Side-chain swaps in a minibinder against ThiS

A phenylalanine projects from a strand of ThiS, the sulfur carrier protein of Vibrio caribbeanicus. With nearby valine and isoleucine side chains, it forms a nonpolar patch bordered by polar loop residues, which a 74-residue minibinder covers with two helices and a loop. None of these binders has been made or assayed, and every structure and binding effect is a prediction.

Target sequence: MTLEKHLSSRVSERVDNNTVNILLNGESRQVHQNSSLYTLVKQEKLIDRGVVIAINNQIIPHHQWEQKLMVEGDNISIFQAIAGG

Starting binder: SRKEEAQQALVKLAKRFAASGKNKEKRDKLARILAYVAYGYEEYFSEETYEDFLEELPEDEREEVKELVEILKQ

Modelled complex:
């Protein structure tokens, strides 16, 4: 049993032609193409006034989240208070 | 612009804090500062909270945060 076989098996389990790969706080994620930043925030249960989101070190204002589509290779950082802030 | 560069610098600083598990309190307070300067949520930011955050930082980080926040508050 080899590491290469294990990694190949995980990749082959996802046949997802309509996704893009992004980084979310340093972790790889696949999201559906044409998904907005708001969709990601909702899926992560981070809809909170104290949440700050940056894409490629550029802060995205809250009112733009619904219109901001994620693209392949986006480096997304989400900051919030520990208390759900 | 100078404000855009200051925002990017604060984001980079916050990412550095996030990479350190010992800096969760700093990350939380910095996120509140980012929310205030980026989004205008005054309920998350007070001078008392800001002063407490600054006192927790080493001198070089303290001065960096002060400079960036001053630029963004203009």
């Amino acid at each position: 049993m080899t590491l290469e076989k294990h990694l190949s098996s995980r990749v082959s389990e996802r046949v997802d032609n309509n996704t893009v790969n992004i980084l979310l706080n340093g972790e790889s994620r696949q999201v559906h193409q044409n998904s907005s930043l708001y969709t990601l925030v909702k899926q992560e249960k981070l809809i909170d006034r104290g949440v700050v989101i940056a894409i490629n070190n550029q802060i995205i204002p809250h009112h733009q989240w619904e219109q901001k589509l994620m693209v392949e290779g986006d480096n997304i950082s989400i900051f919030q208070a520990i208390a759900g802030g | 612009s100078r404000k855009e560069e200051a925002q990017q610098a604060l984001v980079k600083l916050a990412k550095r804090f996030a990479a350190s598990g010992k800096n969760k309190e700093k990350r939380d307070k910095l996120a509140r500062i980012l929310a205030y300067v980026a989004y205008g949520y005054e309920e998350y930011f007070s001078e008392e909270t800001y002063e407490d955050f600054l006192e927790e930082l080493p001198e070089d980080e303290r001065e960096e945060v002060k400079e960036l926040v001053e630029i963004l508050k203009q």

The binder's first helix lies over target Asn57, Ile59 and Phe79, its second helix crosses Val52, and the following loop reaches Arg49. Each design makes swaps in the parent sequence, meaning the best binder so far, and is compared with it.

1. Gln7Asp shortens a first-helix side chain that rests against target Ile59 and gives it a negative charge. The design ranks far lower, and no reliable binding arrangement emerges. A carboxylate may be costly to shield from water beside the nonpolar isoleucine.

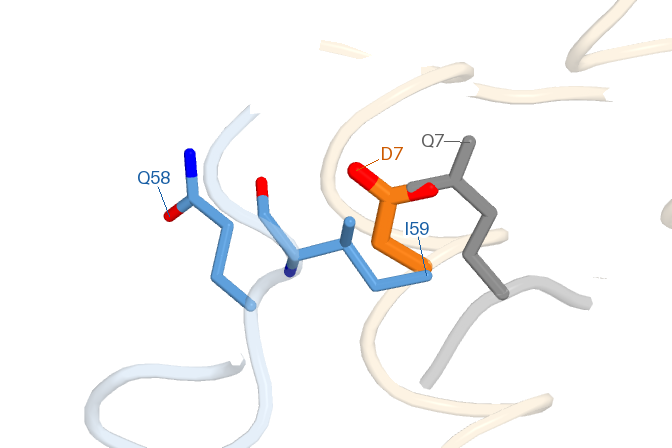
Gln7Asp beside target Gln58 and Ile59, with the old side chain in gray, the new one in orange and target residues in blue. The close-ups each come from a single predicted structure, whose polar contacts are dashed; the text counts only contacts that most of the models share.

2. Lys15Pro comes with Tyr39Phe. The first-helix lysine hydrogen-bonds to target Asn57 and touches Phe79; the second-helix tyrosine nestles among target Val52, Ile59, Ile60, Pro61 and Trp65, bonding to the backbone of Ile53 and Ile60. The pair is predicted to be harmless but no improvement, so the parent sequence stays. Pro15 makes no lasting contact, while Phe39 keeps much of the packing without the hydrogen bonds. Binder Arg27 now reaches target Asn25, Ile78 and Phe79, perhaps offsetting the losses.

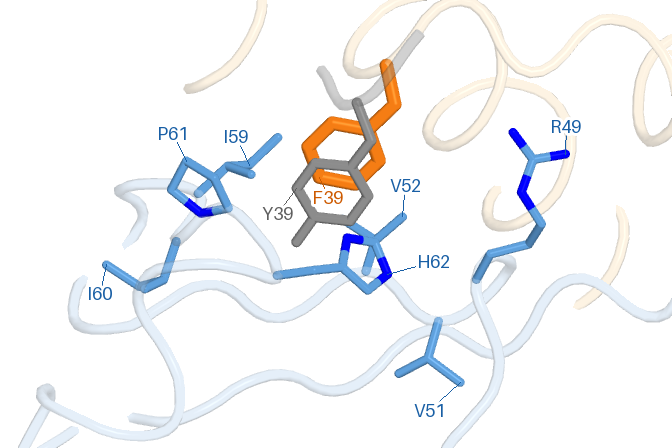
Tyr39Phe among target Val52, Ile59, Ile60, Pro61 and His62.

3. Val11Leu enlarges a first-helix residue seated among target Ala54, Asn57, Ile59 and Phe79, and Ala38Gly removes a second-helix methyl group from target Ile59. Together they are predicted to destabilize the complex severely, leaving the binder's placement uncertain. Leucine could crowd its niche and glycine could loosen the helix, but their effects cannot be separated.

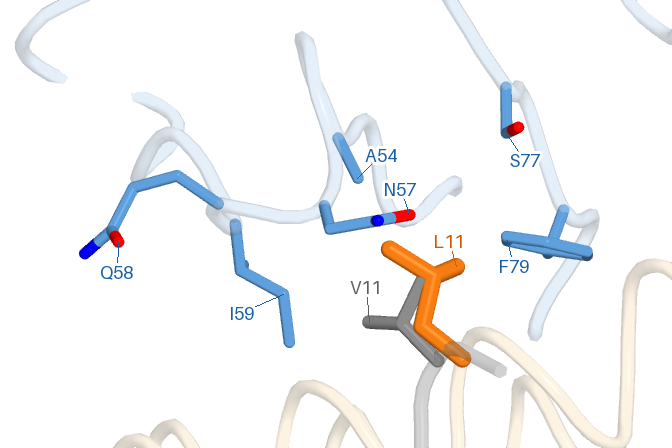
Val11Leu with target Ala54, Asn57, Ile59 and Phe79.

4. Ala31Trp puts a large ring on the second helix, where alanine meets target Phe79 and Gln80. This swap is expected to reduce affinity. Tryptophan touches target Val52 and Phe79, and binder Leu34 loses those same partners, suggesting that the ring displaces existing packing.

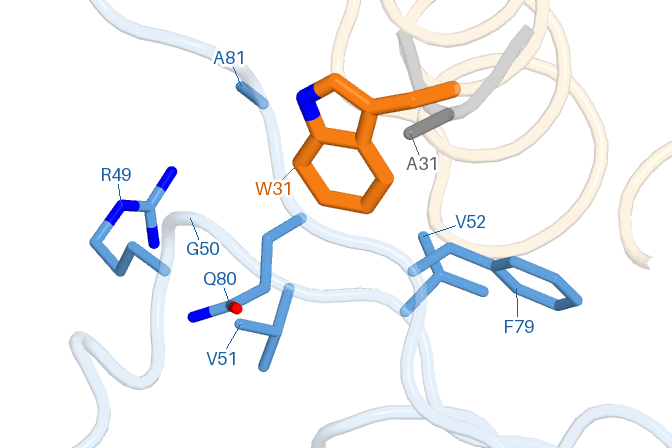
Ala31Trp near target Val52, Phe79 and Gln80.

5. Ala38Lys replaces the small side chain against target Ile59 with a long, charged one. It is predicted to be very harmful. The binder has no dependable position on the target, possibly because this nonpolar spot offers neither room for lysine nor a partner for its charge.

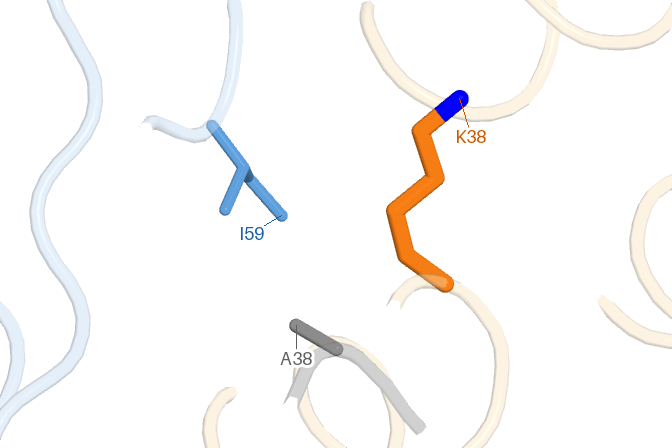
Ala38Lys next to target Ile59.

6. Ala38Gln tries a neutral amide at the same contact with target Ile59. The design ranks lower than the parent sequence. Glutamine only grazes target Val52, Ile59, Ile60 and Pro61, and binder Tyr39 loses its hydrogen bonds to the target backbone. A long polar side chain seems to unseat its neighbour while adding little of its own.

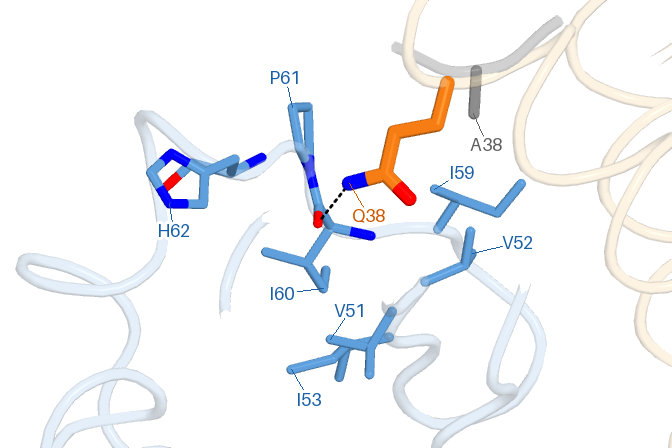
Ala38Gln with target Val52, Ile53, Ile59, Ile60 and Pro61.

7. Tyr39Ile substitutes a branched aliphatic side chain for the ring that spans target Val52, Pro61 and Trp65 and bonds to the nearby backbone. Affinity is expected to fall. Isoleucine finds no consistent partner, and binder Tyr41 and Glu43 both let go of target Arg49. Since phenylalanine is tolerated in design 2, the ring's reach and flat surface probably matter more than its hydroxyl.

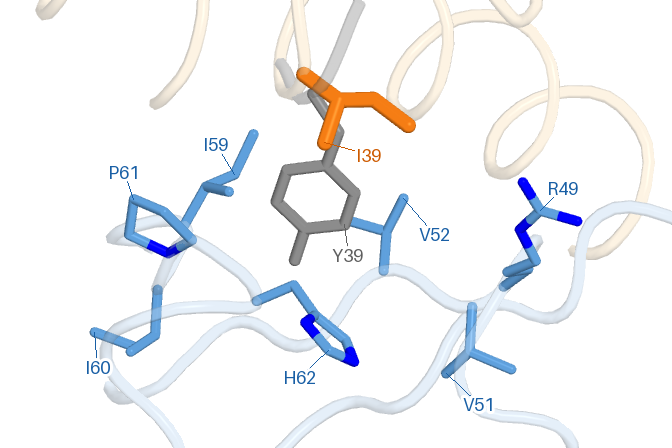
Tyr39Ile shown with target Arg49, Val52, Ile59 and Pro61.

8. Val11Pro alters the contact with target Ala54, Asn57, Ile59 and Phe79, while Asp28Phe replaces a second-helix residue that hydrogen-bonds to the backbone of target Ile82. The combination ranks much lower and yields no trustworthy model of the complex. Proline within a helix is a plausible cause, as it lacks the backbone hydrogen needed for helical bonding, though the bulky phenylalanine may contribute.

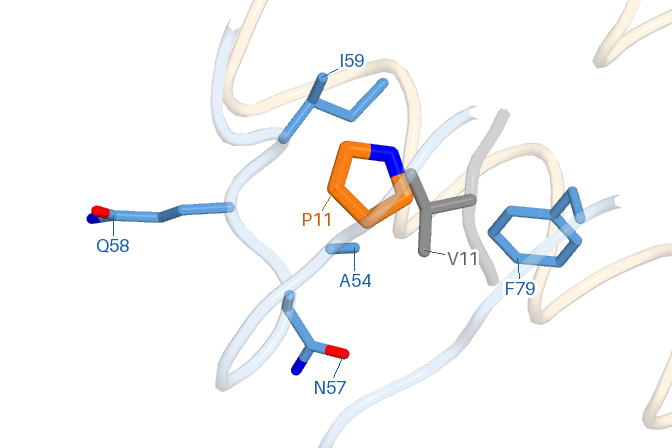
Val11Pro beside target Ala54, Asn57, Ile59 and Phe79.

9. Arg27Ile changes a second-helix residue that has no persistent target contact in the parent sequence. The swap is predicted to be very helpful, and this design becomes the parent sequence. Isoleucine makes no regular contact either. Elsewhere, binder Asp28 gains packing against target Ile82, Leu30 against Phe79, and Tyr39 against His62, while binder Val11 and Lys15 leave Phe79. The helices may settle differently, but the contacts do not explain so large a gain.

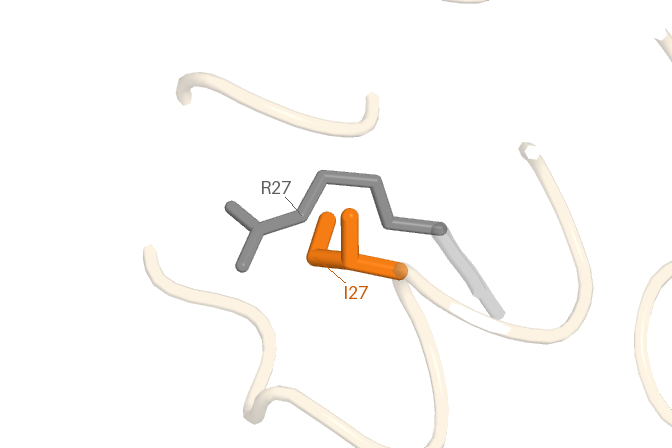
Arg27Ile, with no target residue near enough to be drawn.

10. Ala14Glu and Ala38Ser make two alanines polar, one on the first helix against target Phe79 and the other against target Ile59. A large loss of affinity is expected, and the binder cannot be placed with confidence. Burying a charge against an aromatic face is probably unfavorable, although serine may share the blame.

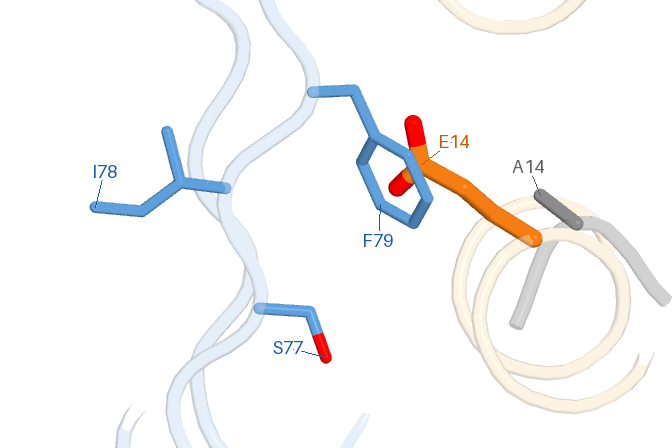
Ala14Glu laid onto the parent sequence's pose, near target Ser77, Ile78 and Phe79.

11. Asp28Ser accompanies Ala35Leu on the second helix. The aspartate touches target Ala81 and Ile82 and bonds to the latter's backbone; the alanine just brushes target Val52. These swaps are predicted to stabilize the complex, and both are carried forward. Ser28 keeps the backbone bond, and Leu35 spreads over target Gly50, Val51 and Val52. Target Phe79 regains binder Val11 and Lys15 but loses Leu30 and Leu34. Leucine plausibly fills an empty space, though neither swap is tried alone.

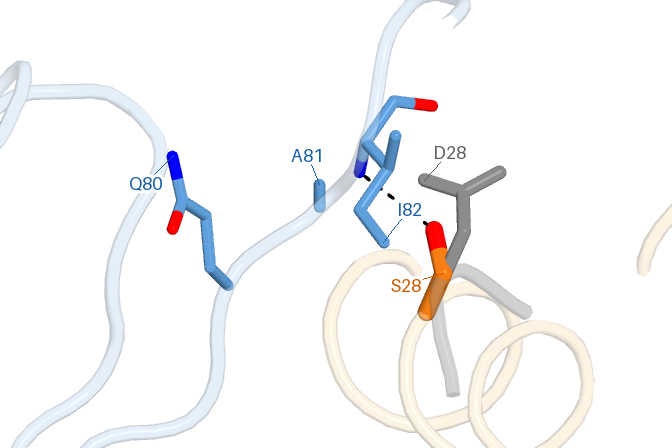
Asp28Ser alongside target Gln80, Ala81 and Ile82.

12. Lys15Arg changes the residue touching target Asn57 and Phe79, and Leu34Phe enlarges a second-helix residue that skims target Val52 and Ile59. This design ranks far lower. Arginine hydrogen-bonds to target Asn56, Asn57, Asn75 and Ser77, and phenylalanine lies against Val52, Ile59 and Phe79. Meanwhile, binder Val11 loses target Phe79, and Leu35 loses target Val51. Crowding is possible, but such a rich set of contacts does not account for the drop.

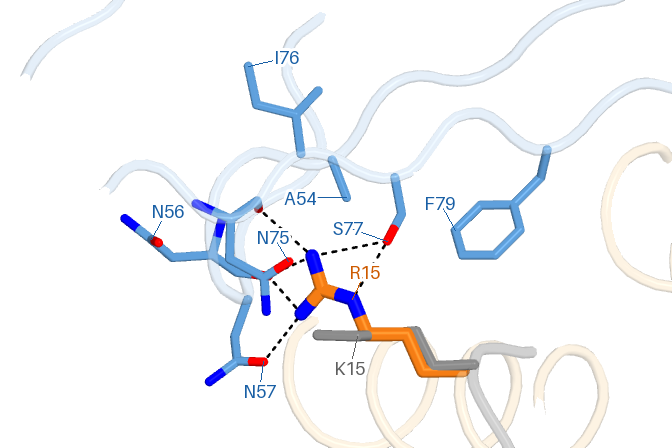
Lys15Arg among target Asn56, Asn57, Asn75, Ser77 and Phe79.

13. Glu43Asp shortens the loop residue that forms a salt bridge with target Arg49. The ranking is essentially unchanged, and the parent sequence keeps glutamate. Aspartate preserves the bridge, although binder Leu35 slips off target Val51. Charge appears to matter more than length here.

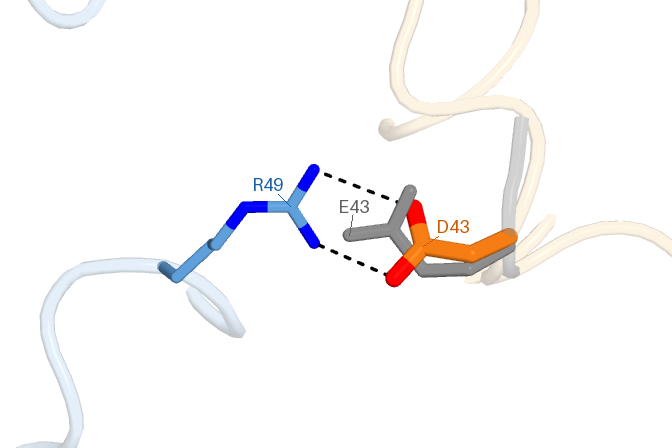
Glu43Asp opposite target Arg49.

14. Ser28Ala removes the hydroxyl from a residue bonded to the backbone of target Ile82, and Ala38Val enlarges the side chain on target Ile59. The pair is expected to enhance affinity, and both swaps enter the parent sequence. Ala28 only lightly touches target Gln80, Ala81 and Ala83, while Val38 stays on Ile59. Binder Arg32 moves its hydrogen bond from the backbone of target Ile82 to that of Ala81, and binder Tyr41 and Tyr44 gain target His62 and Ile82, respectively. Compact, nonpolar valine may fit where lysine and glutamine do not, but the gain belongs to the pair.

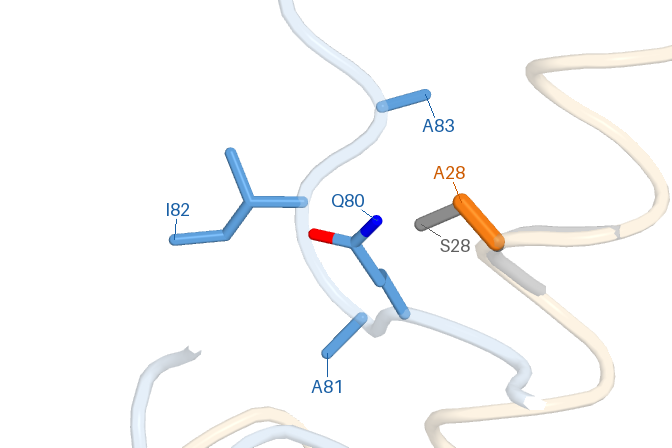
Ser28Ala near target Gln80, Ala81, Ile82 and Ala83.

15. Ile27Val trims a residue now in glancing contact with target Phe79, and Leu35Glu puts a charge where leucine covers target Gly50, Val51 and Val52. The result is predicted to be strongly harmful. Val27 rests on Phe79, but Glu35 retains only Val52; binder Val38 also loses target Ile59, and Tyr39 loses Val52. A carboxylate on this nonpolar stretch is the likelier cause, though it is not isolated.

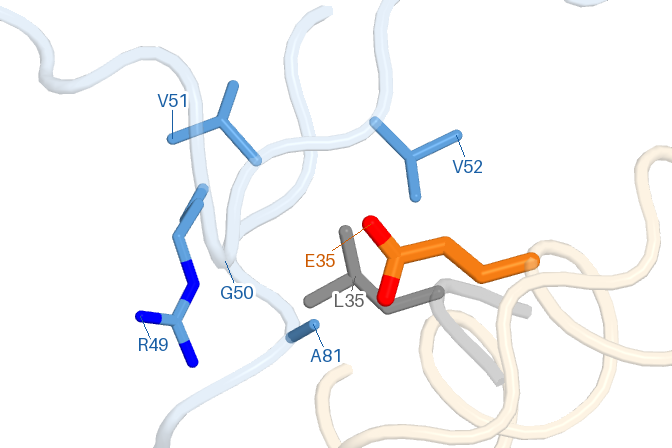
Leu35Glu with target Arg49, Gly50, Val51 and Val52.

16. Leu35Met changes the same cover over target Gly50, Val51 and Val52, while Tyr44Leu replaces a loop ring lying against target Gly50, Ala81 and Ile82. The design ranks lower and is not kept. Methionine touches target Arg49 and Val52, and Leu44 holds only Ile82. Both lose Gly50, so the new shapes may cover this surface less completely despite being nonpolar.

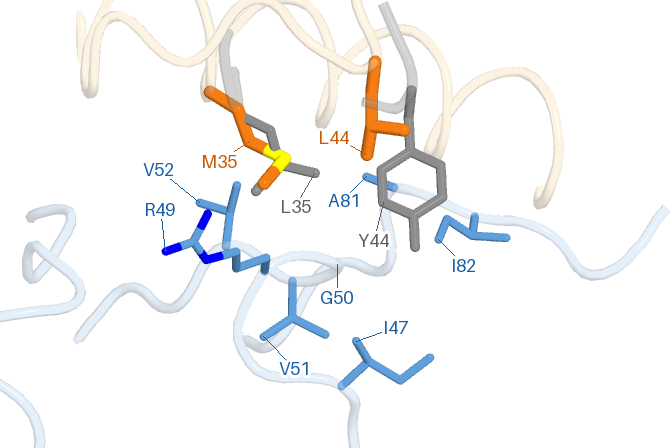
Leu35Met and Tyr44Leu around target Arg49, Gly50, Val52, Ala81 and Ile82.

The best binder overall is design 14, which carries Arg27Ile, Asp28Ala, Ala35Leu and Ala38Val relative to the start. It ranks far higher than the starting binder, and its interface is predicted with confidence.

Final binder: SRKEEAQQALVKLAKRFAASGKNKEKIAKLARILLYVVYGYEEYFSEETYEDFLEELPEDEREEVKELVEILKQ

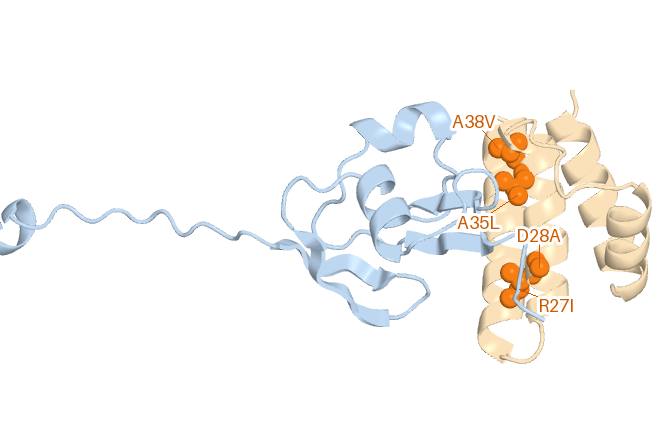
The whole final complex, with the target in pale blue, the binder in pale orange and side chains that differ from the start as orange spheres.

The predictions favor closely fitted nonpolar side chains over target Val52, Ile59 and Phe79. On the binder, that means valine at 11 and 38, alanine at 14 and 31, leucine at 35 and an aromatic ring at 39, although several of these preferences rest on paired swaps. Isoleucine is strongly favored over arginine at 27 despite little direct contact, and position 28 can do without a hydrogen bond.

Around that core, the favored binder keeps Gln7 against target Ile59, Lys15 bonded to target Asn57, an acidic residue at 43 facing target Arg49, and Tyr44 across target Gly50, Ala81 and Ile82. The predictions argue against aspartate at 7, tryptophan at 31 and long polar side chains at 38. With less certainty, they also disfavor negative charge at 14 or 35, leucine or proline at 11, and enlarging 15 and 34 together, even when that adds contacts.